# Tuning an antibody Fv against a Flavobacteriales HPt domain protein

The target is an HPt domain-containing protein from Flavobacteriales, and the sequence here may cover just one domain of it.

Target sequence: MLDPNAPIFEVSEEVRNSILEVYLRDAKQSIGEIEFGTIQKNHEDVRKAAHKLKGASATIGATQMTNICRSMENPLMQNLEMLSELKNTFETLKKEIG

Starting Fv: VH: QVQLQQSGPELVRPGASVKMSCKASGYTFTSYPMHWVKQRPGQALEWIGMIRPSSGETTLNQKFRGKATLNVDKSSNTAYMQLSSLTSEDSAVYYCARYDAFGAYWGQGTTLTVSS VL: DIQMTQSPASLSASVGETVTITCRASENIYNNLTWYQQKQGKSPQLLVYNANYLAEGVPSRFSGSGSGTQFSLKINSLQPEDFGGYFCQHSSSYSYTFGGGTKLEVK

Modelled complex:
């Protein structure tokens, strides 16, 4: 899930773990906003939350999360199938980080 | 951590209105919708509706249109539900719940008894 | 609106038995299904989220499965503390609805 060449692996393990812990917490919040906005068909709310999560995911090198979030900035991709993929990908990443 | 503290039990007469509260802590109140759920004794859970605290936008179950009104006070991190024109069918425990993508955090419930 | 049909409505079983409770959604909800346990007089407790992920602290004898329109909660080797109410919930479309519930009673 994480790009092994991501800059986050160039910092100390302690700093990296702190950054990843903040990421996991903030991602839960953003995914909640994406889910609610998708259900309510509030495209602007989804776009904003997806954009924020995309940037955070890219920063830690979570490539698959980044790609899903980029897709969900598009109203046509704001649907239950993409939401399911986002949530499953996050669970896989959470297990890897660990 | 996430906590939802609901107001105490209410005993009211038919035809009256009641307003109950749900105070949130341990998270950013405006980032999650607040849900309300009804449960009559021995019965299944029934979704009433939800409110987005950031905008005040609500979505109600059709069965509760005209019965329930949802509001928030962002300054106190508190959600409110008003029930109007009370009948004995409104006697129930009412829960607030905050959903994230991984499930809900529930309040302890507010018992409403509508009695002549 | 999406309707959830939960079965059975009640179930009698003995300690040590394995039971399965099912929920059916009226349309495809992918993996957007949650299972709760509710003891009498208590608020619901999360068991399974996103159809098959166990919540923290939930014993491994619980498992969730399914996707699309059919979902199951399986409880292996029932313990005395497992008797009580069980509910599914979905969060699709414009409503959050619950299954009708299952009352799991000791035989």
């Amino acid at each position: 899930m994480l790009d092994p060449n991501a800059p986050i692996f160039e910092v100390s393990e302690e700093v990296r773990n702190s950054i990843l812990e903040v990421y996991l917490r903030d991602a839960k919040q953003s995914i909640g906003e994406i889910e609610f906005g998708t259900i309510q068909k509030n495209h602007e709310d989804v776009r904003k939350a997806a954009h924020k999560l995309k940037g955070a995911s890219a920063t830690i090198g979570a490539t698959q999360m980044t790609n899903i979030c980029r897709s969900m900035e598009n109203p046509l991709m704001q649907n239950l199938e993409m939401l399911s993929e986002l949530k499953n990908t996050f669970e896989t990443l959470k297990k890897e980080i660990g | 951590q996430v906590q939802l503290q609901q107001s105490g039990p209410e005993l009211v007469r038919p035809g009256a209105s009641v307003k109950m509260s749900c105070k949130a802590s341990g998270y950013t109140f405006t980032s999650y919708p607040m849900h309300w759920v009804k449960q009559r004794p021995g019965q299944a859970l029934e979704w009433i509706g939800m409110i987005r605290p950031s905008s005040g936008e609500t979505t109600l179950n059709q069965k509760f249109r005209g019965k329930a009104t949802l509001n928030v006070d962002k300054s106190s991190n508190t959600a409110y539900m008003q029930l109007s024109s009370l009948t004995s069918e409104d006697s129930a425990v009412y829960y607030c719940a905050r959903y994230d993508a991984f499930g809900a955090y529930w309040g302890q419930g507010t018992t409403l008894t509508v009695s002549s | 609106d999406i309707q959830m049909t939960q079965s059975p409505a009640s179930l009698s079983a003995s300690v040590g038995e394995t039971v399965t409770i099912t929920c059916r959604a009226s349309e495809n909800i992918y993996n957007n299904l949650t299972w709760y346990q509710q003891k009498q007089g208590k608020s619901p407790q999360l068991l399974v989220y996103n159809a098959n992920y166990l919540a923290e602290g939930v014993p491994s004898r619980f498992s969730g499965s399914g996707s699309g329109t059919q979902f199951s909660l399986k409880i292996n080797s029932l313990q005395p503390e497992d008797f009580g109410g069980y509910f599914c919930q979905h969060s699709s479309s414009y409503s959050y609805t619950f299954g009708g519930g299952t009352k799991l009673e000791v035989k």

The site is almost entirely helical, drawing on residues from K28 to D45 and from L80 to K94. It mixes hydrophobic side chains with polar and charged ones.

All the complexes here are computed models, and the binding outcomes are predicted from them rather than measured. Binder residues always carry a VH or VL label, and unlabelled residues are the target's. Numbering is sequential along each chain, not by an antibody scheme. Each step mutates the best design so far, called the template.

## 1. VL positions 31 and 93

Two mutations go in together: N to G at VL position 31 (CDR-L1) and S to D at VL position 93 (CDR-L3). The asparagine hydrogen-bonds to S84 and N88, while the serine only grazes I39.

Under this pair, predicted affinity goes up sharply, and the variant becomes the template. VL D93 forms a salt bridge with K41, and VL G31 bonds to S84 through its backbone. VL N32 gains a hydrogen bond to the L80 backbone, VL Y53 gains one to N88, and VL N50 switches its bond from K87 to N88. The charge pairing and the rearranged network may both help, but neither mutation can be credited alone.

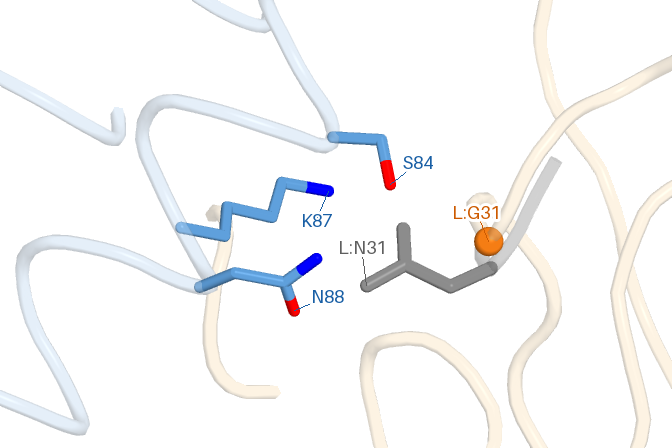
N to G at VL position 31 near S84, K87 and N88, with the old side chain gray, the new residue orange and the target's residues blue. Throughout, dashed lines are the polar contacts of just the one model drawn; a bond that most other predictions lack is treated as absent in the text.

## 2. VL position 50

The mutation is N to G at VL position 50 (CDR-L2), where the asparagine rests against K87 and hydrogen-bonds to N88.

The computed verdict is strongly detrimental, so the template stays. Glycine makes no lasting contact, and VL Y96 also loses I39. The side chain probably helps seat this loop against the helix.

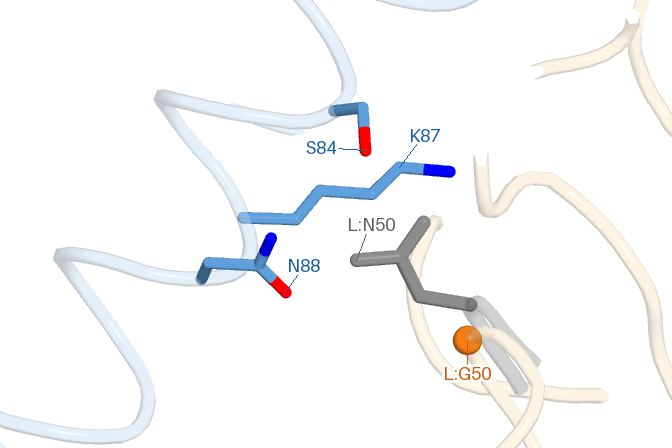
N to G at VL position 50, with S84, K87 and N88.

## 3. VH position 33

This step makes P to V at VH position 33 (CDR-H1). The proline lies against F36.

Valine is predicted to make the binder less potent and is dropped. It still touches F36, so the contacts don't explain the loss. Proline's restraint on the backbone may matter.

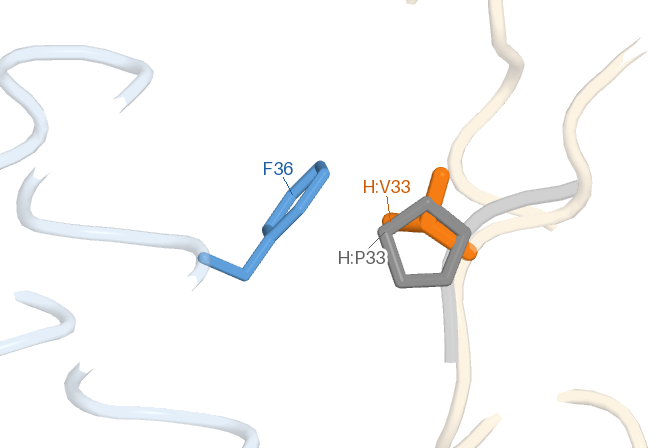
P to V at VH position 33, beside F36.

## 4. VH position 102

The mutation is F to M at VH position 102 (CDR-H3). The ring sits among K28, I31 and F90.

With methionine, modelled affinity goes down steeply, and phenylalanine stays. K28 and F90 remain in contact, but I31 is lost, as is the VH A101 backbone bond to E35. A new salt bridge from VH D100 to K28 does not make up for it. A rigid ring likely fills this hydrophobic patch better than a flexible chain.

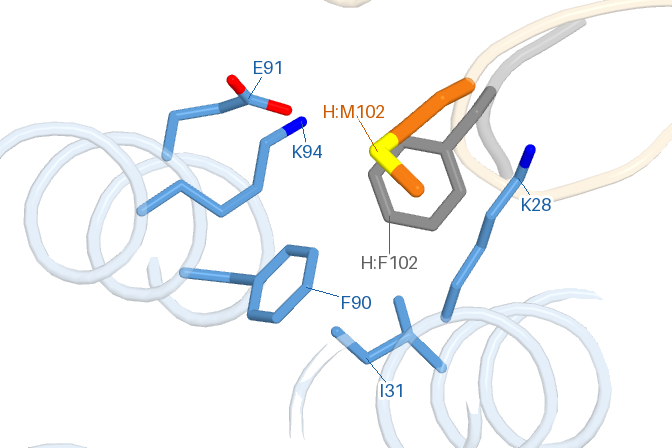
F to M at VH position 102, with K28, I31, F90, E91 and K94.

## 5. VL position 94

Here it is Y to S at VL position 94 (CDR-L3). The tyrosine lies across Q40 and K41, and its backbone hydrogen-bonds to that of I39.

The serine variant is judged very harmful to predicted binding and is discarded. It bonds to Q40 but gives up the tyrosine's other interactions. VH T59, VL G31 and VL N32 lose hydrogen bonds too, although VL N50 gains one to K87. The large ring seems to steady the interface well beyond its own neighbours.

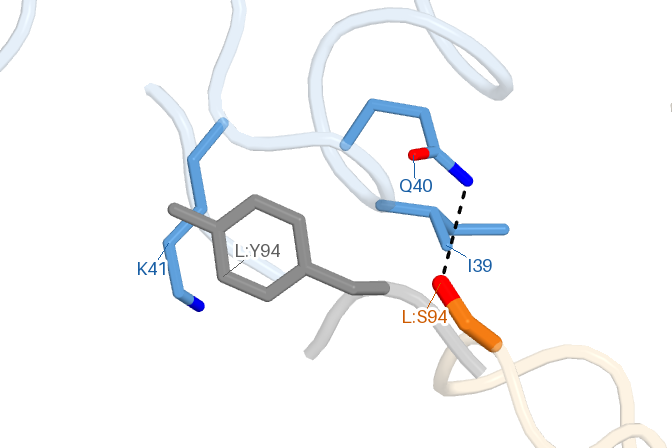
Y to S at VL position 94, with I39, Q40 and K41.

## 6. VL position 32

The mutation is N to D at VL position 32 (CDR-L1), whose amide hydrogen-bonds to the L80 backbone.

Aspartate is expected to leave the binder far less potent, so the template stands. The variant cannot be placed reliably on the target, leaving its contacts unknown. Plausibly the amide donates to a backbone carbonyl, which a charged carboxylate cannot do.

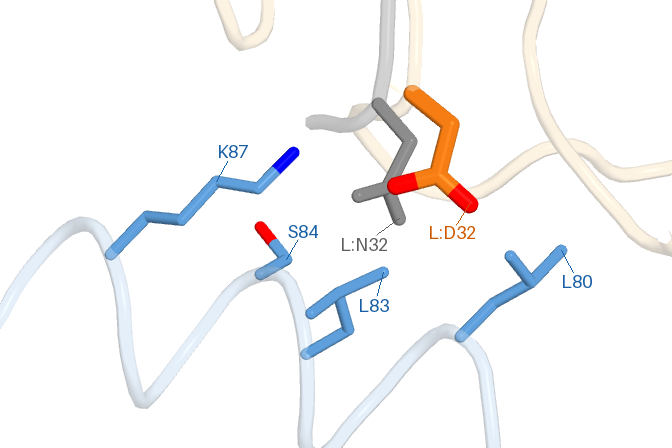
N to D at VL position 32, overlaid on the template's pose, with L80, L83, S84 and K87.

## 7. VH position 103

This step makes G to D at VH position 103 (CDR-H3). The glycine has no consistent contact with the target.

Under this mutation, computed affinity goes up, and the variant becomes the template. VH D103 forms a salt bridge with K28, which apparently outweighs losing the VH S31 bond to Q29 and the VH A101 contact with I31.

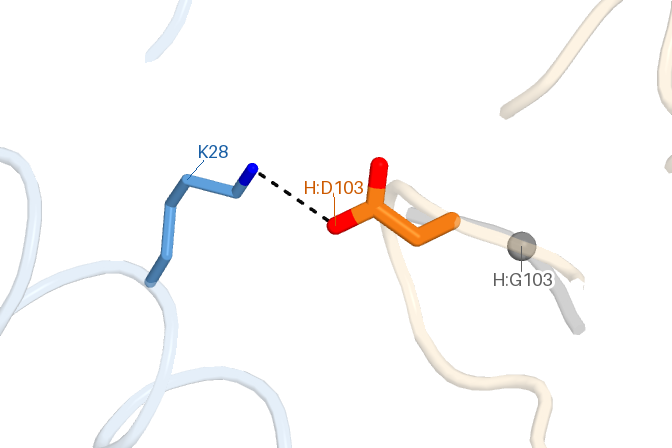
G to D at VH position 103, beside K28.

## 8. VL position 31

The mutation is G to Q at VL position 31, where the glycine backbone bonds to S84.

The predicted effect is inconsequential, and glycine stays. Glutamine keeps the backbone bond and adds a hydrogen bond to N88. That gain may only repay the cost of ordering a long side chain and displacing water.

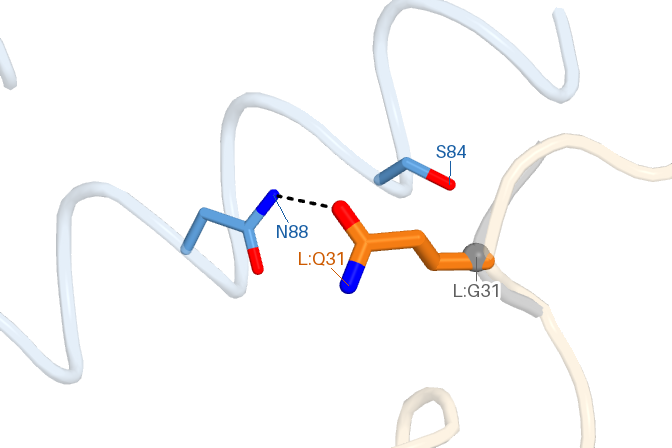
G to Q at VL position 31, with S84 and N88.

## 9. VH position 103 and VL position 30

D to G at VH position 103 comes with Y to N at VL position 30 (CDR-L1). The aspartate pairs with K28, and the tyrosine covers L80 and E81.

Together they are predicted to make the binder much less potent, and neither is kept. No trustworthy pose emerges. Undoing step 7 presumably costs something, and asparagine may be too small and polar to cover L80, but their shares can't be separated.

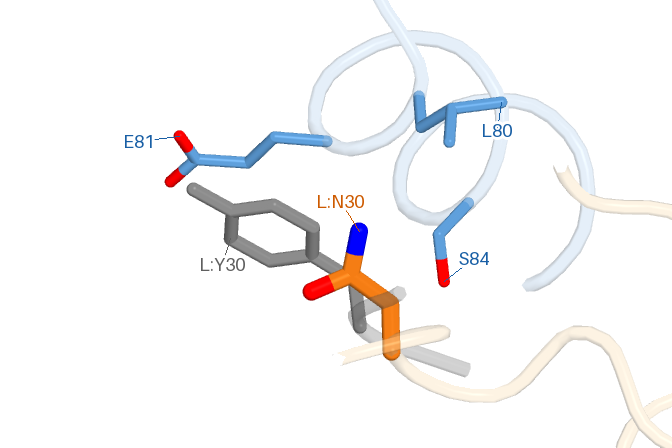
Y to N at VL position 30, with L80, E81 and S84.

## 10. VH position 31

Here it is S to D at VH position 31 (CDR-H1). In the template, the serine just brushes Q29.

With aspartate, predicted affinity holds steady, so serine stays. VH D31 leans on Q29 and hydrogen-bonds to it, but water probably satisfies these polar groups about as well.

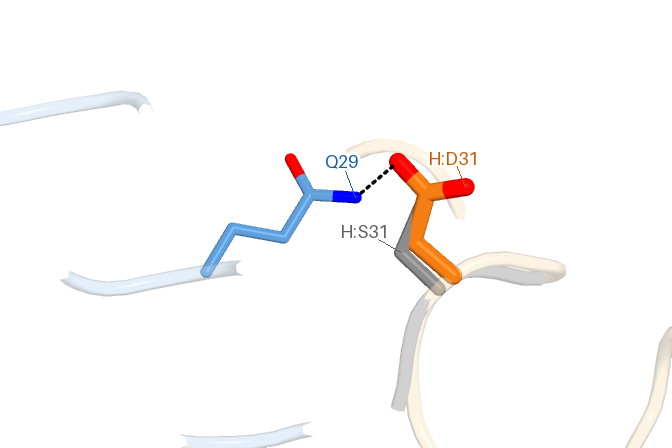
S to D at VH position 31, beside Q29.

## 11. VL positions 50 and 91

This step combines N to D at VL position 50 with S to Y at VL position 91 (CDR-L3). The asparagine touches K87, and the serine touches I39.

The modelled verdict is strongly detrimental, and the template is unchanged. VL D50 forms a salt bridge with K87, while VL Y91 bonds to E35 and contacts I39, L80 and L83. However, VL H90 and VL S92 come away from L80, and VL G31 loses its bond to S84. The added bulk may displace existing contacts, though the new charge could also be responsible.

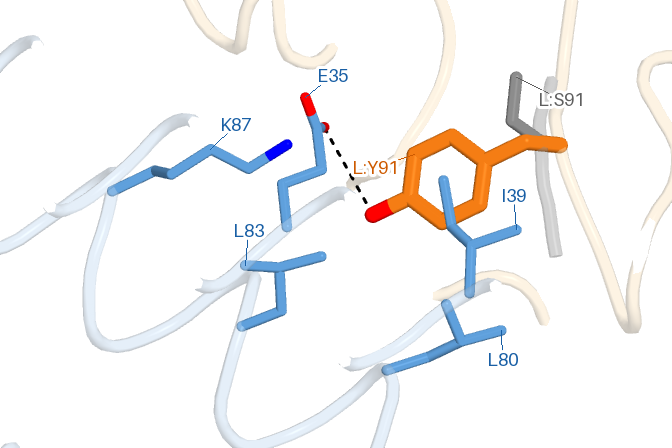
S to Y at VL position 91, with E35, I39, L80, L83 and K87.

## 12. VL positions 32 and 50

The mutations are N to F at VL position 32 and N to E at VL position 50. The former asparagine bonds to K87 and the L80 backbone, and the latter rests on K87.

The pair is expected to weaken binding greatly and is dropped. The pose is too uncertain to read contacts from. Phenylalanine's side chain cannot donate a hydrogen bond, echoing step 6, but the longer, charged glutamate may contribute too.

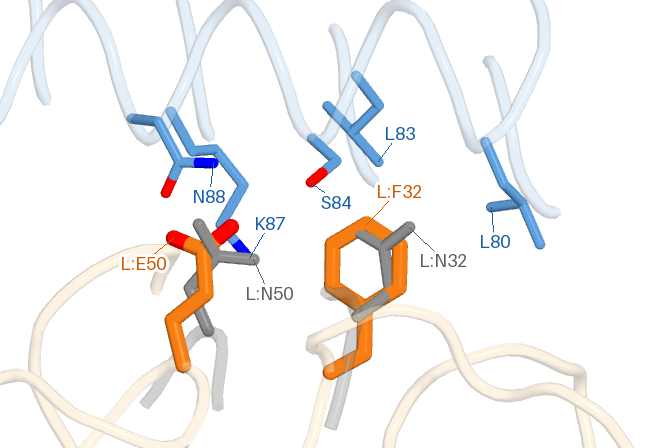
N to F at VL position 32 and N to E at VL position 50, with L80, L83, S84, K87 and N88.

## 13. VL position 96

The mutation is Y to M at VL position 96 (CDR-L3), where the tyrosine presses against I39.

Under methionine, computed affinity falls a long way, and tyrosine stays. VL M96 finds no stable contact. Also gone are the VL D93 backbone bond to I39, the VL S92 contact with L80 and the VH T59 bond to Q40. The ring likely both covers I39 and braces the loop.

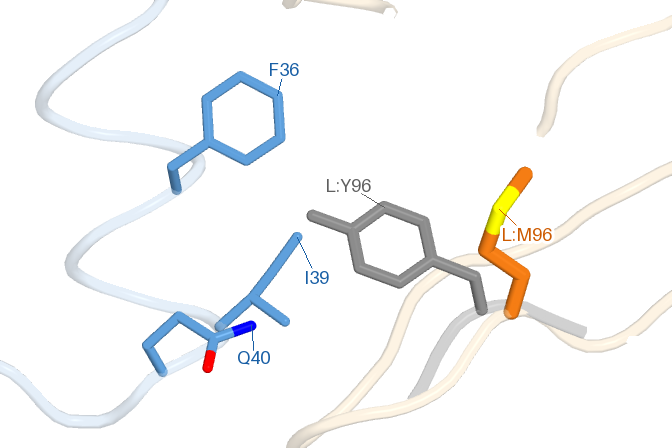
Y to M at VL position 96, with F36, I39 and Q40.

## 14. VL position 49

This step makes Y to L at VL position 49, in the framework. The tyrosine lies against E91 and hydrogen-bonds to it.

The leucine variant comes out as highly detrimental in the prediction and is discarded. It no longer holds E91, and the bonds from VL Y53 to N88 and VL D93 to I39 disappear, despite some new packing elsewhere. Leucine lacks the reach and the hydroxyl that E91 seems to require.

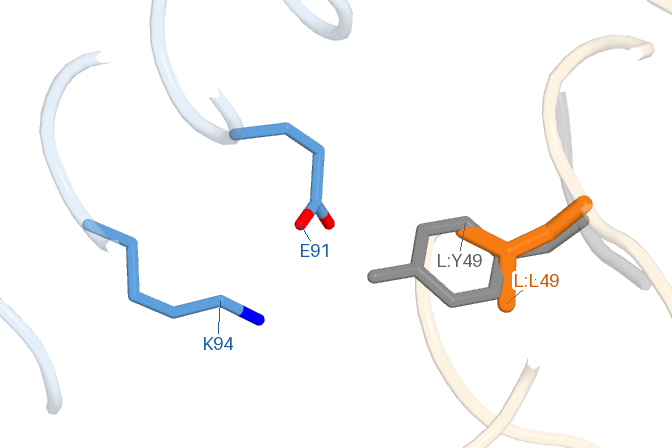
Y to L at VL position 49, with E91 and K94.

## 15. VL position 30

Here it is Y to W at VL position 30, where the tyrosine sits over L80 and E81.

Tryptophan is predicted to leave the binder about equally potent, so tyrosine stays. The new ring covers the same residues, and VH M50 picks up contact with Q40. Either broad aromatic face appears to serve.

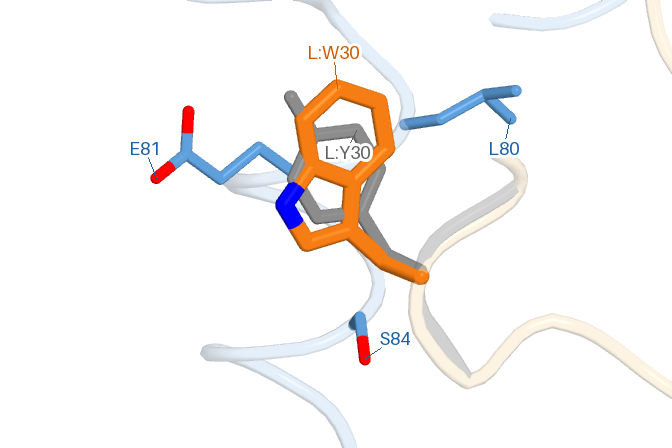
Y to W at VL position 30, with L80, E81 and S84.

## 16. VH position 50

The mutation is M to N at VH position 50 (CDR-H2). The methionine contacts F36.

With asparagine, modelled affinity goes up, and this becomes the template. VH N50 still touches F36, VH Y32 gains contact with Q29, and VL D93 loses its backbone bond to I39. These shifts don't clearly explain the gain, though a shorter side chain may fit more easily beside F36.

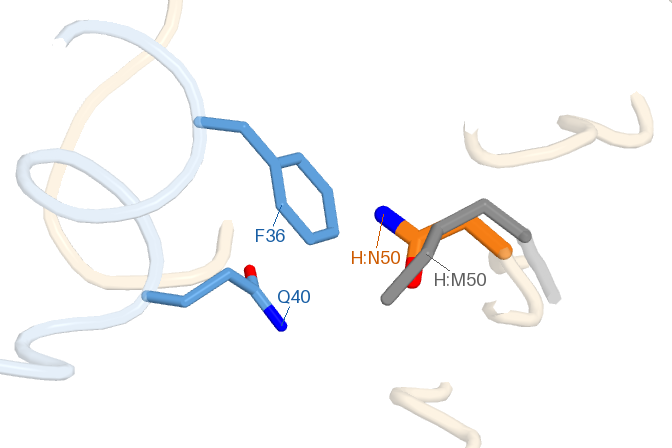
M to N at VH position 50, with F36 and Q40.

## 17. VH position 50 and VL position 30

N to M at VH position 50 is paired with Y to K at VL position 30. The asparagine touches F36, and the tyrosine covers L80 and E81.

The computed verdict is severely detrimental, and neither is kept. VH M50 contacts F36 and Q40, while VL K30 retains E81 but not L80. VL I29 also loses L80, VL G31 loses its bond to S84, and VL N50 bonds to K87 instead of N88. Uncovering L80 probably adds to the cost of reversing step 16, although lysine is not tested alone.

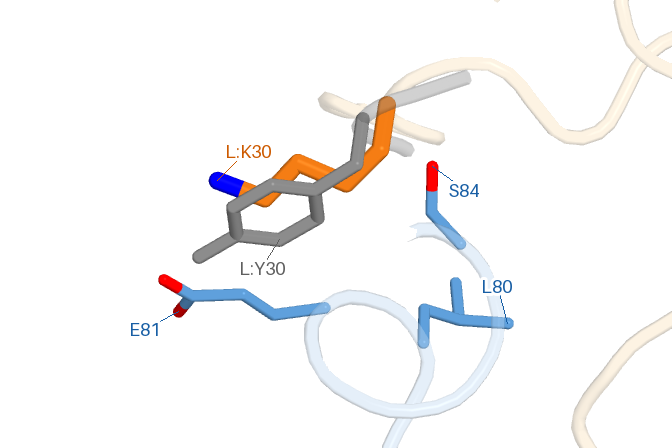
Y to K at VL position 30, with L80, E81 and S84.

## 18. VL position 31

This step makes G to M at VL position 31, whose backbone hydrogen-bonds to S84.

Methionine is expected to leave binding about as strong, and glycine stays. The backbone bond persists with nothing added. Since glycine, glutamine and methionine fare alike, the backbone seems to do the work here.

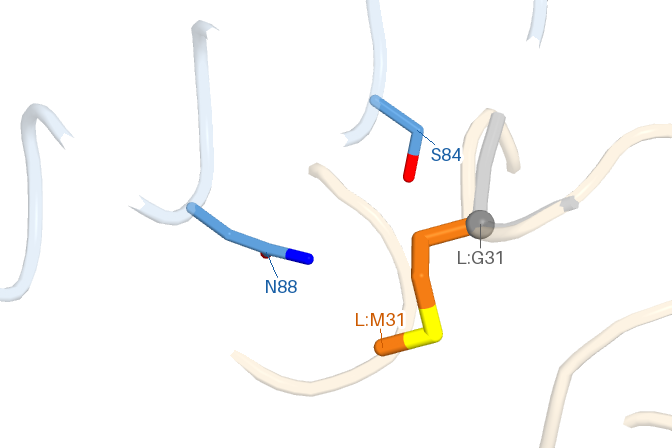
G to M at VL position 31, with S84 and N88.

## The best design and what this target wants

The best design is the template from step 16, predicted to bind far better than the start. It carries N to G at VL position 31, S to D at VL position 93, G to D at VH position 103 and M to N at VH position 50, and its interface is modelled with confidence.

Final Fv: VH: QVQLQQSGPELVRPGASVKMSCKASGYTFTSYPMHWVKQRPGQALEWIGNIRPSSGETTLNQKFRGKATLNVDKSSNTAYMQLSSLTSEDSAVYYCARYDAFDAYWGQGTTLTVSS VL: DIQMTQSPASLSASVGETVTITCRASENIYGNLTWYQQKQGKSPQLLVYNANYLAEGVPSRFSGSGSGTQFSLKINSLQPEDFGGYFCQHSSDYSYTFGGGTKLEVK

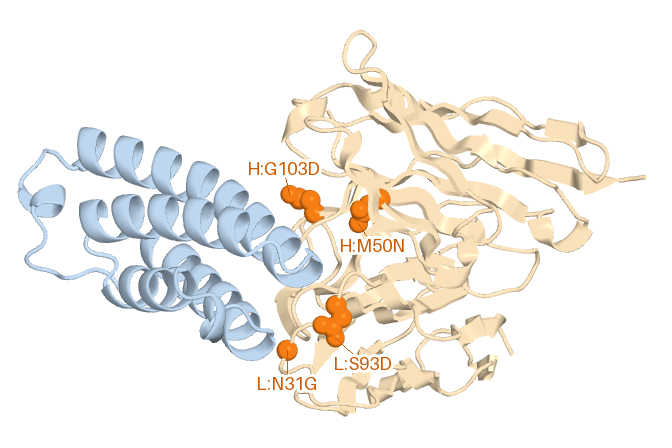
The whole final complex, with the target pale blue, the binder pale orange and side chains that differ from the start as orange spheres.

The predictions favor an interface carried by aromatic rings: VH F102 against I31 and F90, VL Y94 across Q40 and K41, VL Y96 on I39, VL Y49 at E91, and tyrosine or tryptophan at VL position 30 over L80. They also favor neutral asparagines at VL positions 32 and 50, facing the L80 backbone, K87 and N88. Beside F36, they prefer VH P33 to valine and VH N50 to methionine.

Acidic side chains are favored selectively: VH D103 opposite K28, and possibly VL D93 opposite K41, which is only tested in a pair. Every variant with an acid at VL position 32 or 50 fares much worse, even with K87 nearby. Position 31 of both VH and VL tolerates some variation.

The predictions argue against trading the contact rings for smaller or more flexible side chains, stripping the side chain from VL N50, or adding new contacts at the expense of those around L80 and S84.